The target is 5-hydroxyisourate hydrolase from the Acinetobacter calcoaceticus/baumannii complex, an enzyme of uric acid breakdown.

Target sequence: MQLETFNQLASSQARLVLQACVHIPTWVSELIQKRPSSLKSGDSIMAGISTHILSASLGEPATQVLVKLFEETSHGYILIDEQFTDADGRIQAFNVDSFIRGHYQLVFEVADYFQALNTNSFYPRVCIDFKVNDIHQHYHVPLLISPFSYSTYRGS

The binder is a 124-residue nanobody, which starts as: QVQLVESGGGLVQAGGSLKVSCAASGRTVSDFAMAWFRQAPGKEREFVSGIYWDGSTRYADSVKGRFTISRDNTKNTVSLQMDSLKPEDTAVYYCAALENPYKYIRRPEYYDYWGQGTQVTVSS

The two are predicted to dock like this:
Amino acid sequence: MQLETFNQLASSQARLVLQACVHIPTWVSELIQKRPSSLKSGDSIMAGISTHILSASLGEPATQVLVKLFEETSHGYILIDEQFTDADGRIQAFNVDSFIRGHYQLVFEVADYFQALNTNSFYPRVCIDFKVNDIHQHYHVPLLISPFSYSTYRGS
Amino acid sequence: QVQLVESGGGLVQAGGSLKVSCAASGRTVSDFAMAWFRQAPGKEREFVSGIYWDGSTRYADSVKGRFTISRDNTKNTVSLQMDSLKPEDTAVYYCAALENPYKYIRRPEYYDYWGQGTQVTVSS
């Protein structure tokens, strides 16, 4: 009687582990592909930088994660914006004022997020450097987190 | 020791223009992100404009297109040209310097050095 329920739970847990280690899972892909309706018709998608944080360990968006955007200059990196992720785990647009070509860095304060959940975690923060070569494009830089691992990629 | 001294405040009619300046001593203005903040009576000090180490600039939405920040490294000054002034621009304007590039320029609590301020009054 409980064997079928146990097999279903084991299958879900195995799928979560494989998806975190090897592949983007279907539920993650569907969450990543959804855009908030506030970016819809009548408005152009603005050039700029955005992110989306998903917790692989919880199977949900990571809300209230502090993310800092740095711009590389001749004087090193300078902080140009900082925001918390919203209820969907998103920052729709960083405030870049003048969007120029160059190197940028996102710093994700993931330790504070896991500490607020009373969860031990490995990384004090995650830093992702990326290039902006075309100022007319939108750069979506999402993060998939677990207490002891992360993945990133260039989204759309 | 860094000292910041503002000048150029005064009374101006709505629609008019005014330029305020900030003279720095002790260190060069290029060692800092420099900013203008303002405070109206009974209100919190608010960000107006800033200039980063590389010369790039930021503006509060309420002044964008009307105000221009500039830096003169030779004179060691930072200036704010204010055009199309409105009564709601009436405030004490403060020059401030931020040394740490890992602090957000729009937060007044992060600034290391402050001037004493200059009054700008815009009459209707």
């Amino acid at each position: 009687m409980q064997l079928e329920t146990f097999n279903q739970l084991a299958s879900s847990q195995a799928r979560l582990v494989l998806q975190a280690c090897v592949h983007i899972p279907t539920w993650v892909s569907e969450l990543i592909q959804k855009r908030p309706s506030s970016l819809k018709s009548g408005d152009s998608i603005m050039a700029g930088i955005s992110t989306h944080i998903l917790s692989a360990s919880l199977g949900e968006p990571a809300t209230q994660v502090l993310v800092k955007l740095f711009e590389e200059t001749s004087h090193g990196y300078i902080l140009i914006d900082e925001q918390f992720t919203d209820a969907d785990g998103r920052i729709q647009a960083f405030n870049v004022d003048s969007f120029i070509r160059g190197h940028y860095q996102l710093v994700f304060e993931v330790a504070d997020y896991f500490q607020a959940l009373n969860t031990n975690s490995f990384y004090p923060r995650v830093c992702i450097d990326f290039k902006v070569n075309d100022i007319h494009q939108h750069y979506h830089v999402p993060l998939l987190i677990s207490p002891f691992s992360y993945s990133t990629y260039r989204g759309s | 020791q860094v000292q910041l001294v503002e000048s150029g405040g005064g009374l101006v009619q709505a629609g008019g223009s005014l330029k305020v300046s900030c003279a720095a001593s002790g260190r060069t203005v290029s060692d800092f992100a420099m900013a203008w903040f303002r405070q109206a009576p009974g209100k919190e000090r608010e960000f107006v404009s800033g200039i980063y180490w590389d010369g790039s600039t930021r503006y509060a939405d309420s002044v964008k297109g009307r105000f221009t920040i500039s830096r003169d490294n030779t004179k060691n000054t930072v200036s704010l040209q204010m055009d199309s002034l409105k009564p709601e621009d009436t405030a004490v304007y403060y020059c401030a310097a931020l040394e740490n590039p890992y602090k957000y320029i729009r937060r007044p609590e992060y600034y290391d050095y402050w001037g004493q301020g200059t009054q700008v009054t815009v009459s209707s």

Numbering runs sequentially along each chain, not by an antibody scheme. The site on the target comprises strand residues Phe70, Glu71 and Tyr77 through Glu82, with loop residues Thr73, His75, Asn95, Asp97, Ser98 and Ile100. All structures and shifts in binding here come from computation, and no measurement confirms them. Each round alters the incumbent, the best design so far.

Q: Binder Arg58, in CDR2, rests against the target's Asp97 and forms a salt bridge with it. What does R58H do?

A: It is predicted to weaken binding, and the starting design stays. No reliable bound structure emerges, but the shorter, mostly neutral histidine probably gives up a salt bridge that this design relies on.

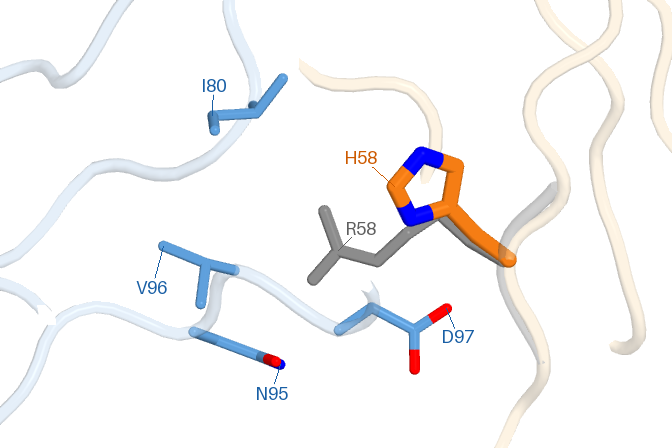
R58H overlaid on the earlier pose near target Asn95 and Asp97, with the old side chain gray, the new one orange and target residues blue. These views use one predicted model apiece and draw its polar contacts as dashes; the description keeps to bonds found in a majority of the models.

Q: Binder Ser56, in CDR2, has no lasting target contact. Pro101, in CDR3, lies against target Ile78 and shares a backbone hydrogen bond with target Leu79. How do S56N and P101S fare together?

A: The predicted effect is positive, and both are carried forward. Ser101 keeps proline's contacts and adds a hydrogen bond to the target's Tyr77 backbone, while Asn56 just brushes target Glu71 and Ser98. The added bond is a plausible reason, though neither change is tested alone.

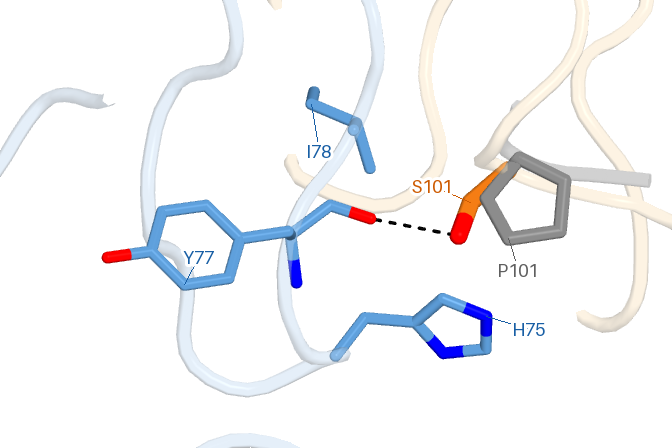
P101S beside target His75, Tyr77 and Ile78.

Q: Binder Arg58 now only grazes target Ile80, Asn95 and Ser98, and Arg106 in CDR3 grazes target Asn95. What comes of R58H with R106Y?

A: The pair is computed to be strongly unfavorable and is dropped. No dependable pose results, and such faint contacts explain little of the loss.

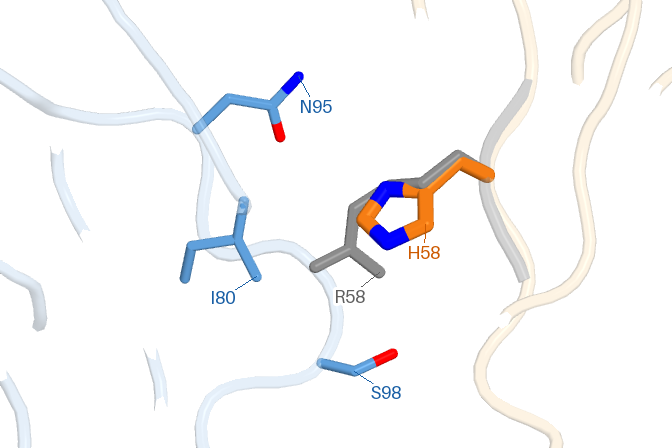
R58H overlaid on the earlier pose near target Ile80, Asn95 and Ser98.

Q: Binder Tyr52, in CDR2, sits against target Ile78 and Ile80 and hydrogen-bonds to the Leu79 backbone. Ser101 holds the target's Tyr77–Leu79 stretch, and Tyr102 lies on target Phe70. What about Y52W, S101F and Y102M?

A: They are predicted to weaken binding greatly, so the incumbent stands. The placement becomes uncertain. Bulkier side chains at 52 and 101 may crowd the strand, but no single change can be blamed.

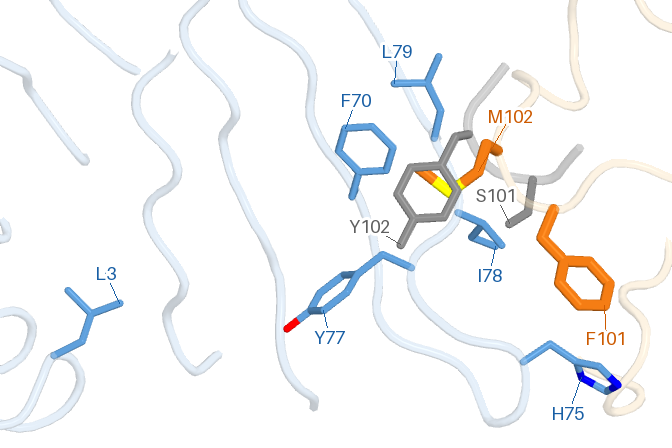
S101F and Y102M near target Phe70, Tyr77 and Ile78.

Q: Binder Tyr104, in CDR3, lies across target Leu79, Asp81 and Glu82, hydrogen-bonding to Asp81. Tyr110 makes no stable contact, and Arg58 only faint ones. What follows from R58H, Y104L and Y110H?

A: The combination is computed to be favorable and becomes the incumbent. Leu104 covers the same residues without the hydrogen bond, His58 settles against target Asp97, and His110 makes no stable contact. Binder Thr57 gains a backbone hydrogen bond to target Ser98, while Tyr52 loses its bond to target Leu79. CDR2 may be seated differently, which suggests that the value of His58 depends on the rest of the binder.

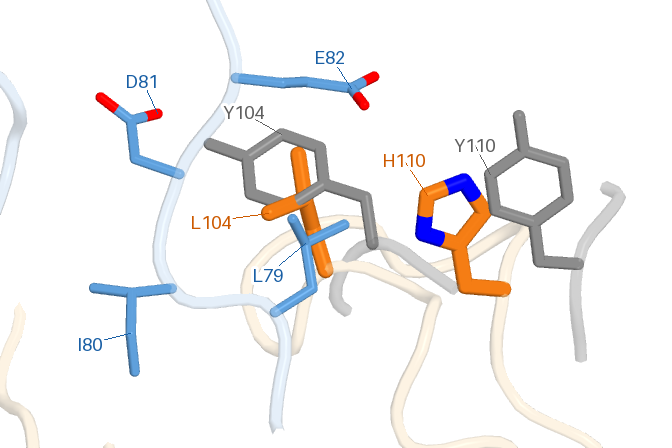
Y104L and Y110H, with target Leu79 through Glu82.

Q: Binder Lys103, in CDR3, makes only slight contact with target Leu79. How does K103V turn out?

A: The predicted effect is strongly negative, and lysine stays. There is no trustworthy pose, and the slight contact does not explain the loss. A branched valine might alter the loop's shape.

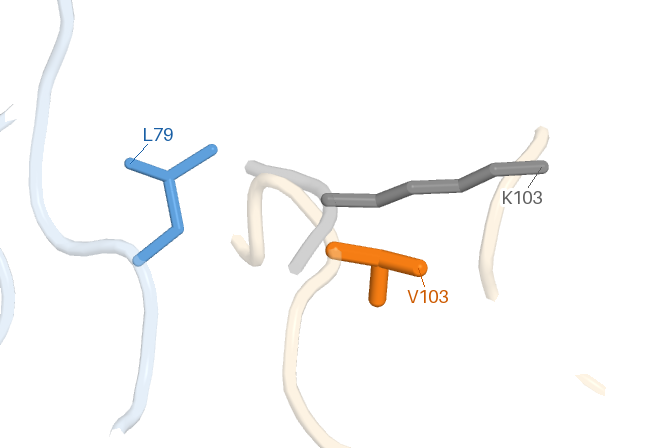
K103V near target Leu79.

Q: Binder Asn56 now hydrogen-bonds to target Ser98, and Leu104 rests on target Leu79, Asp81 and Glu82. What do N56D and L104M do?

A: Together they are predicted to weaken binding sharply and are discarded. No clear bound arrangement appears. Aspartate would put negative charge near target Glu71 and Asp97, though the flexible methionine could also contribute.

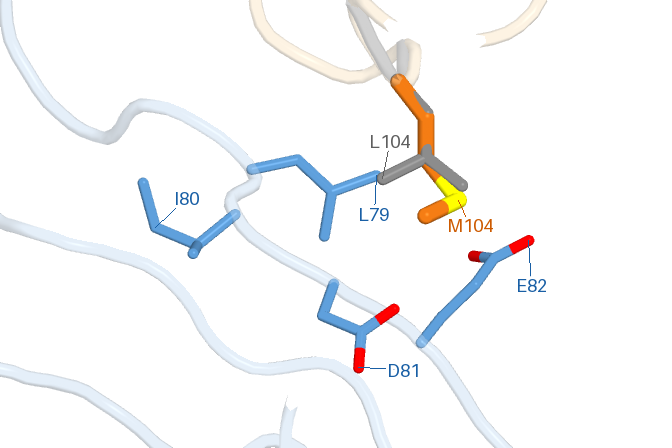
L104M overlaid on the earlier pose beside target Leu79 through Glu82.

Q: Binder Ser101 touches target Ile78 and hydrogen-bonds to the backbone at Tyr77 and Leu79. What is the effect of S101M?

A: It is computed to be highly unfavorable, so serine remains. The complex is no longer well defined. Methionine lacks the hydroxyl and is probably too long for a position so close to the target's backbone.

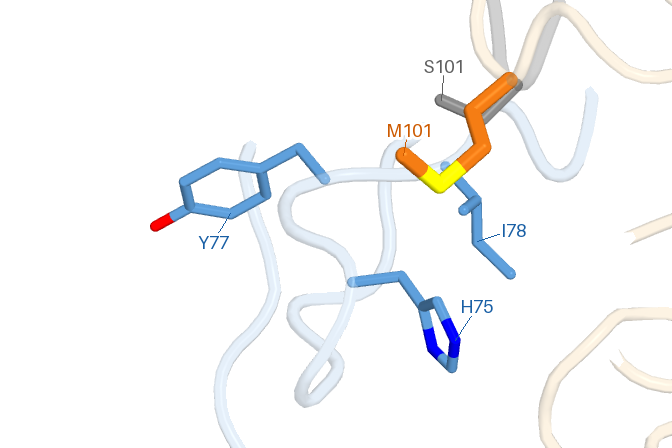
S101M near target His75, Tyr77 and Ile78.

Q: With that serine still against the target's Tyr77–Leu79 stretch, what does S101F do alone?

A: Binding is predicted to weaken greatly, and the change is rejected. No firm pose is found. The ring likely pushes the paired backbones apart, and could by itself account for the earlier result with Y52W and Y102M.

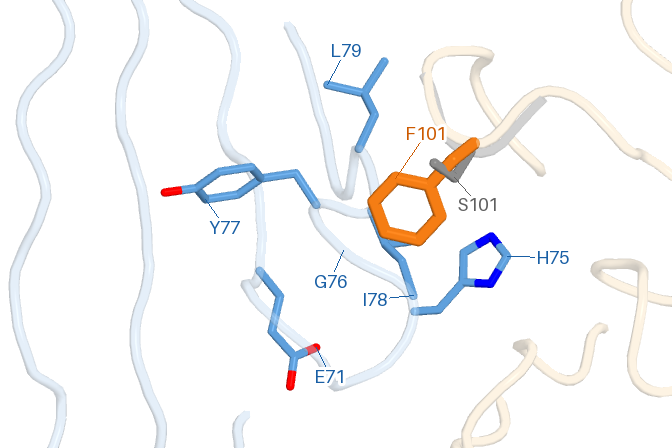
S101F overlaid on the earlier pose near target His75 through Leu79.

Q: Binder Thr57 bonds through its backbone to target Ser98, Tyr102 contacts target Phe70, and Leu104 covers target Leu79, Asp81 and Glu82. How do T57R, Y102I and L104V fare?

A: Their predicted effect is strongly negative, and none is kept. The binder has no convincing placement. Isoleucine and valine may be too short to maintain the CDR3 packing, though the arginine's part cannot be separated out.

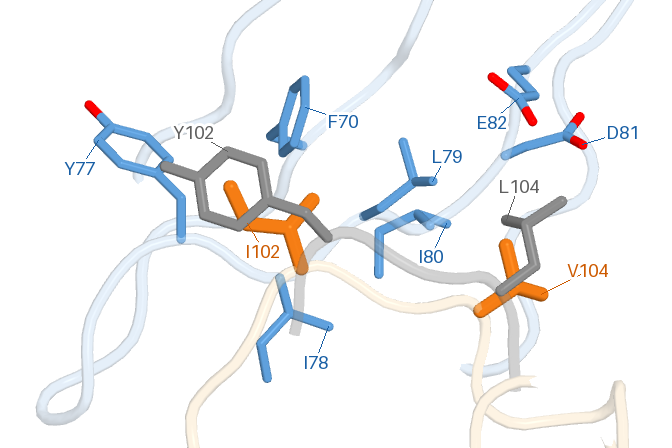
L104V and Y102I near target Phe70, Leu79, Asp81 and Glu82.

Q: The hydroxyl of binder Ser101 bonds to the target's Tyr77 backbone, next to Ile78. What happens with S101E?

A: This change is computed to be very unfavorable, leaving the incumbent in place. The pose is unresolved. Glutamate is longer, charged and normally unable to donate a hydrogen bond, which probably suits neither a backbone carbonyl nor the nonpolar Ile78.

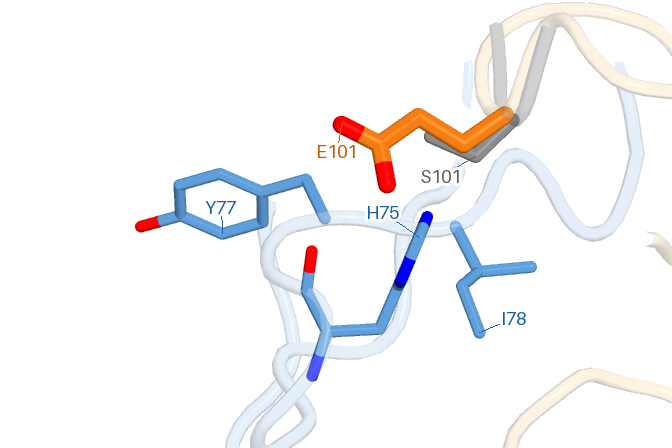
S101E overlaid on the earlier pose near target His75, Tyr77 and Ile78.

Q: Binder Tyr59, in CDR2, skims target Asp97, Ser101 bonds to the target strand, and Tyr102 meets target Phe70. What comes of Y59K, S101T and Y102F?

A: The trio is predicted to weaken binding severely and is set aside. No reliable complex results. Threonine's extra methyl may crowd the strand, but the lost ring at 59 or hydroxyl at 102 could also be responsible.

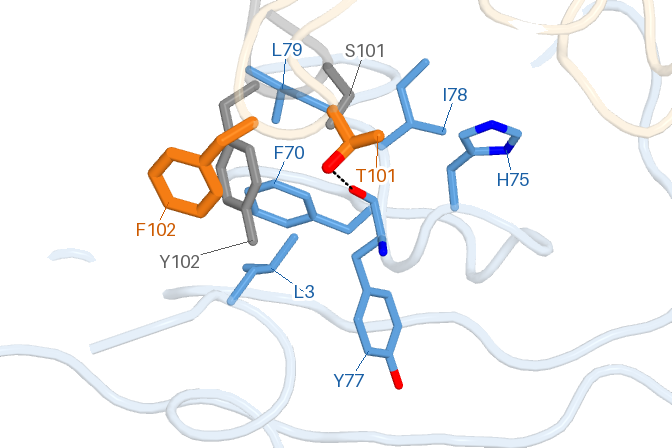
S101T and Y102F near target Phe70, Tyr77 and Ile78.

Q: Binder Tyr102 lies against the ring of target Phe70. What does Y102W do?

A: The predicted effect is large and negative, so tyrosine stays. The binding position is left in doubt. Tryptophan is also aromatic, but its double ring may be too wide here.

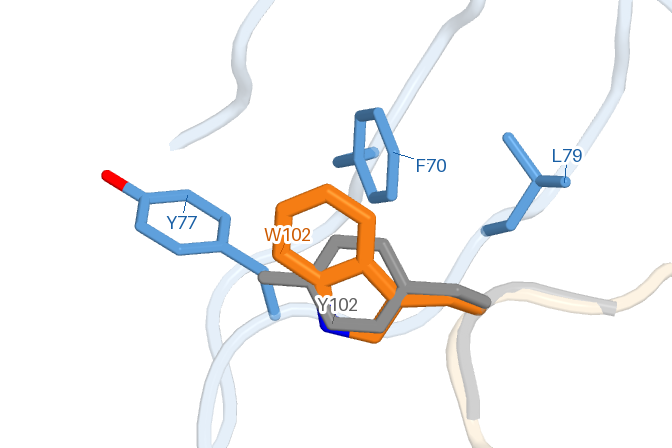
Y102W beside target Phe70, Tyr77 and Leu79.

Q: Binder Asn56 bonds to target Ser98, and Leu104 sits over target Leu79, Asp81 and Glu82. What about N56K with L104Y?

A: The pair is computed to be strongly unfavorable and is not adopted. It yields no credible pose. Earlier modelled complexes accommodate Tyr104, so suspicion leans toward the long lysine fitting poorly, though this is not isolated.

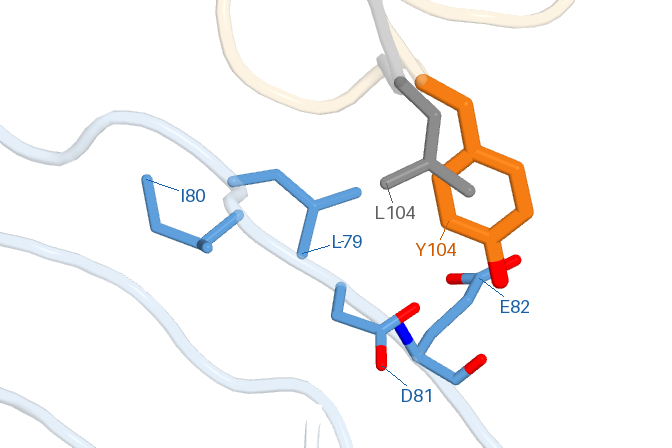
L104Y overlaid on the earlier pose beside target Leu79 through Glu82.

Q: Binder Tyr102 still has target Phe70 as its partner. How does Y102E fare?

A: It is predicted to weaken binding, and tyrosine is retained. Glu102 still reaches Phe70, but a carboxylate probably makes a poorer neighbor for that ring, and adds negative charge facing an acidic site.

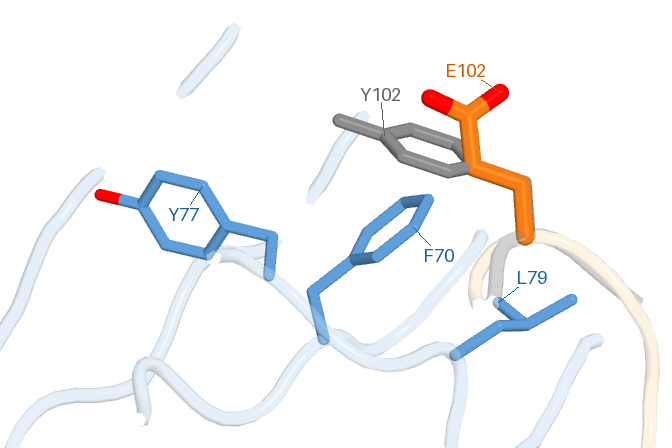
Y102E beside target Phe70, Tyr77 and Leu79.

Q: Binder Asn56 bonds to target Ser98, His58 touches target Asp97, and Leu104 lies on target Leu79, Asp81 and Glu82. What do N56S, H58R and L104Y, all returns to starting residues, do?

A: The predicted effect is negative, and the incumbent holds. Ser56 has no lasting contact, yet several starting interactions return: salt bridges from Arg58 to target Asp97 and Arg107 to target Glu82, and hydrogen bonds from Tyr104 to target Asp81 and Tyr52 to target Leu79. The contacts therefore explain the result poorly, unless losing the Ser98 bond outweighs them.

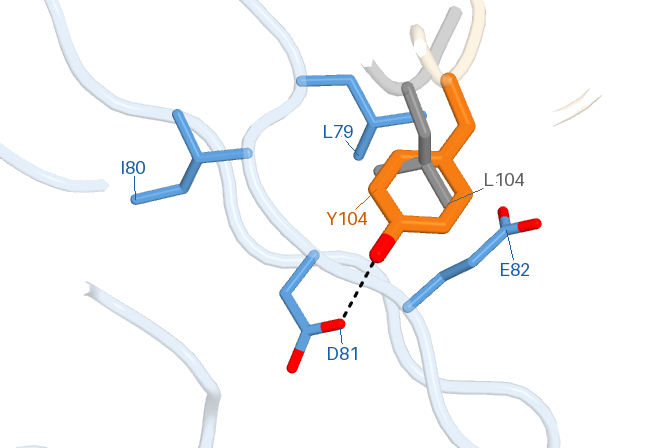
L104Y beside target Leu79 through Glu82.

Q: Binder Trp53, in CDR2, nestles against target His75 and Ile78. How does W53L turn out?

A: It is computed to be strongly unfavorable, and tryptophan stays. The binder finds no settled position. Leucine is nonpolar too, but probably too small to span both target residues.

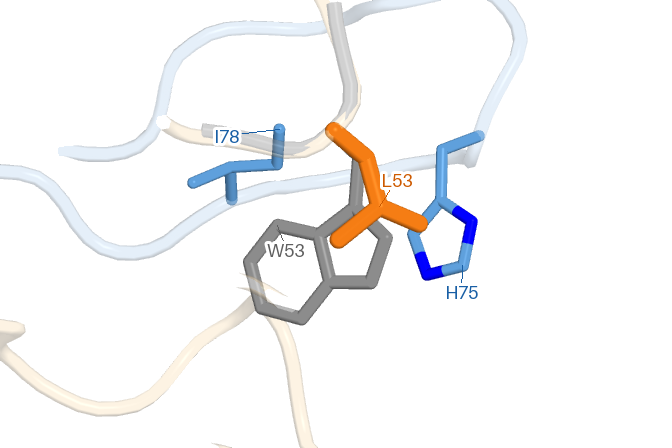
W53L overlaid on the earlier pose near target His75 and Ile78.

Q: Binder Arg106 lightly touches target Asn95. What does R106Y do alone?

A: It is predicted to strengthen binding greatly and joins the incumbent. Tyr106 hydrogen-bonds to target Asp81. Binder Asn56 gains contact with target Ile100 and His58 with target Asn95, while Thr57 loses its bond to target Ser98. Tyrosine plausibly supplies the Asp81 partner that left with Tyr104. That could explain the contrast with the earlier R58H and R106Y pair, where Tyr104 was still present.

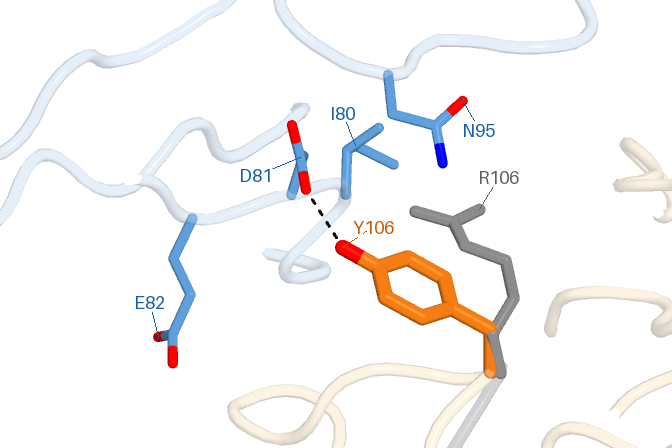
R106Y near target Asp81, Glu82 and Asn95.

The best design overall carries S56N, R58H, P101S, Y104L, R106Y and Y110H. It is predicted to bind far more strongly than the start, with a well-defined modelled interface.

Final sequence: QVQLVESGGGLVQAGGSLKVSCAASGRTVSDFAMAWFRQAPGKEREFVSGIYWDGNTHYADSVKGRFTISRDNTKNTVSLQMDSLKPEDTAVYYCAALENSYKLIYRPEHYDYWGQGTQVTVSS

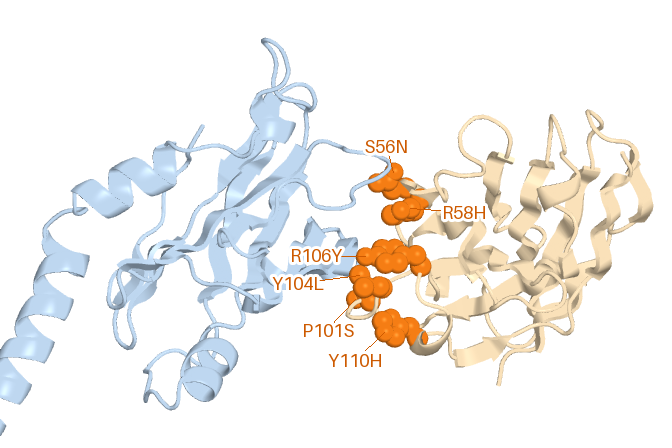
The whole final complex, with the target pale blue, the binder pale orange and side chains that differ from the start as orange spheres.

The predictions favor a binder that closely follows the target's Tyr77–Glu82 strand. At binder position 101 they favor a small serine that bonds to the target's backbone. Around it they favor aromatic side chains: Tyr52 on target Ile78 and Ile80, Trp53 on His75 and Ile78, and Tyr102 on Phe70 and Tyr77. Further along, binder Leu104 covers target Leu79, Asp81 and Glu82, while Tyr106 offers Asp81 a hydroxyl.

At the target's Asn95–Ile100 loop, the favored design uses polar contacts. Binder Asn56 hydrogen-bonds to Ser98, His58 lies on Asn95 and Asp97, and Asp97 also takes a backbone hydrogen bond from Tyr59 and a salt bridge from framework Lys64.

The predictions argue against bulky or acidic side chains at binder position 101, tryptophan or glutamate at 102, leucine at 53 and valine at 103. Extra salt bridges alone do not ensure a predicted gain on this acidic surface, and positions 58 and 106 are best judged together with the rest of the binder.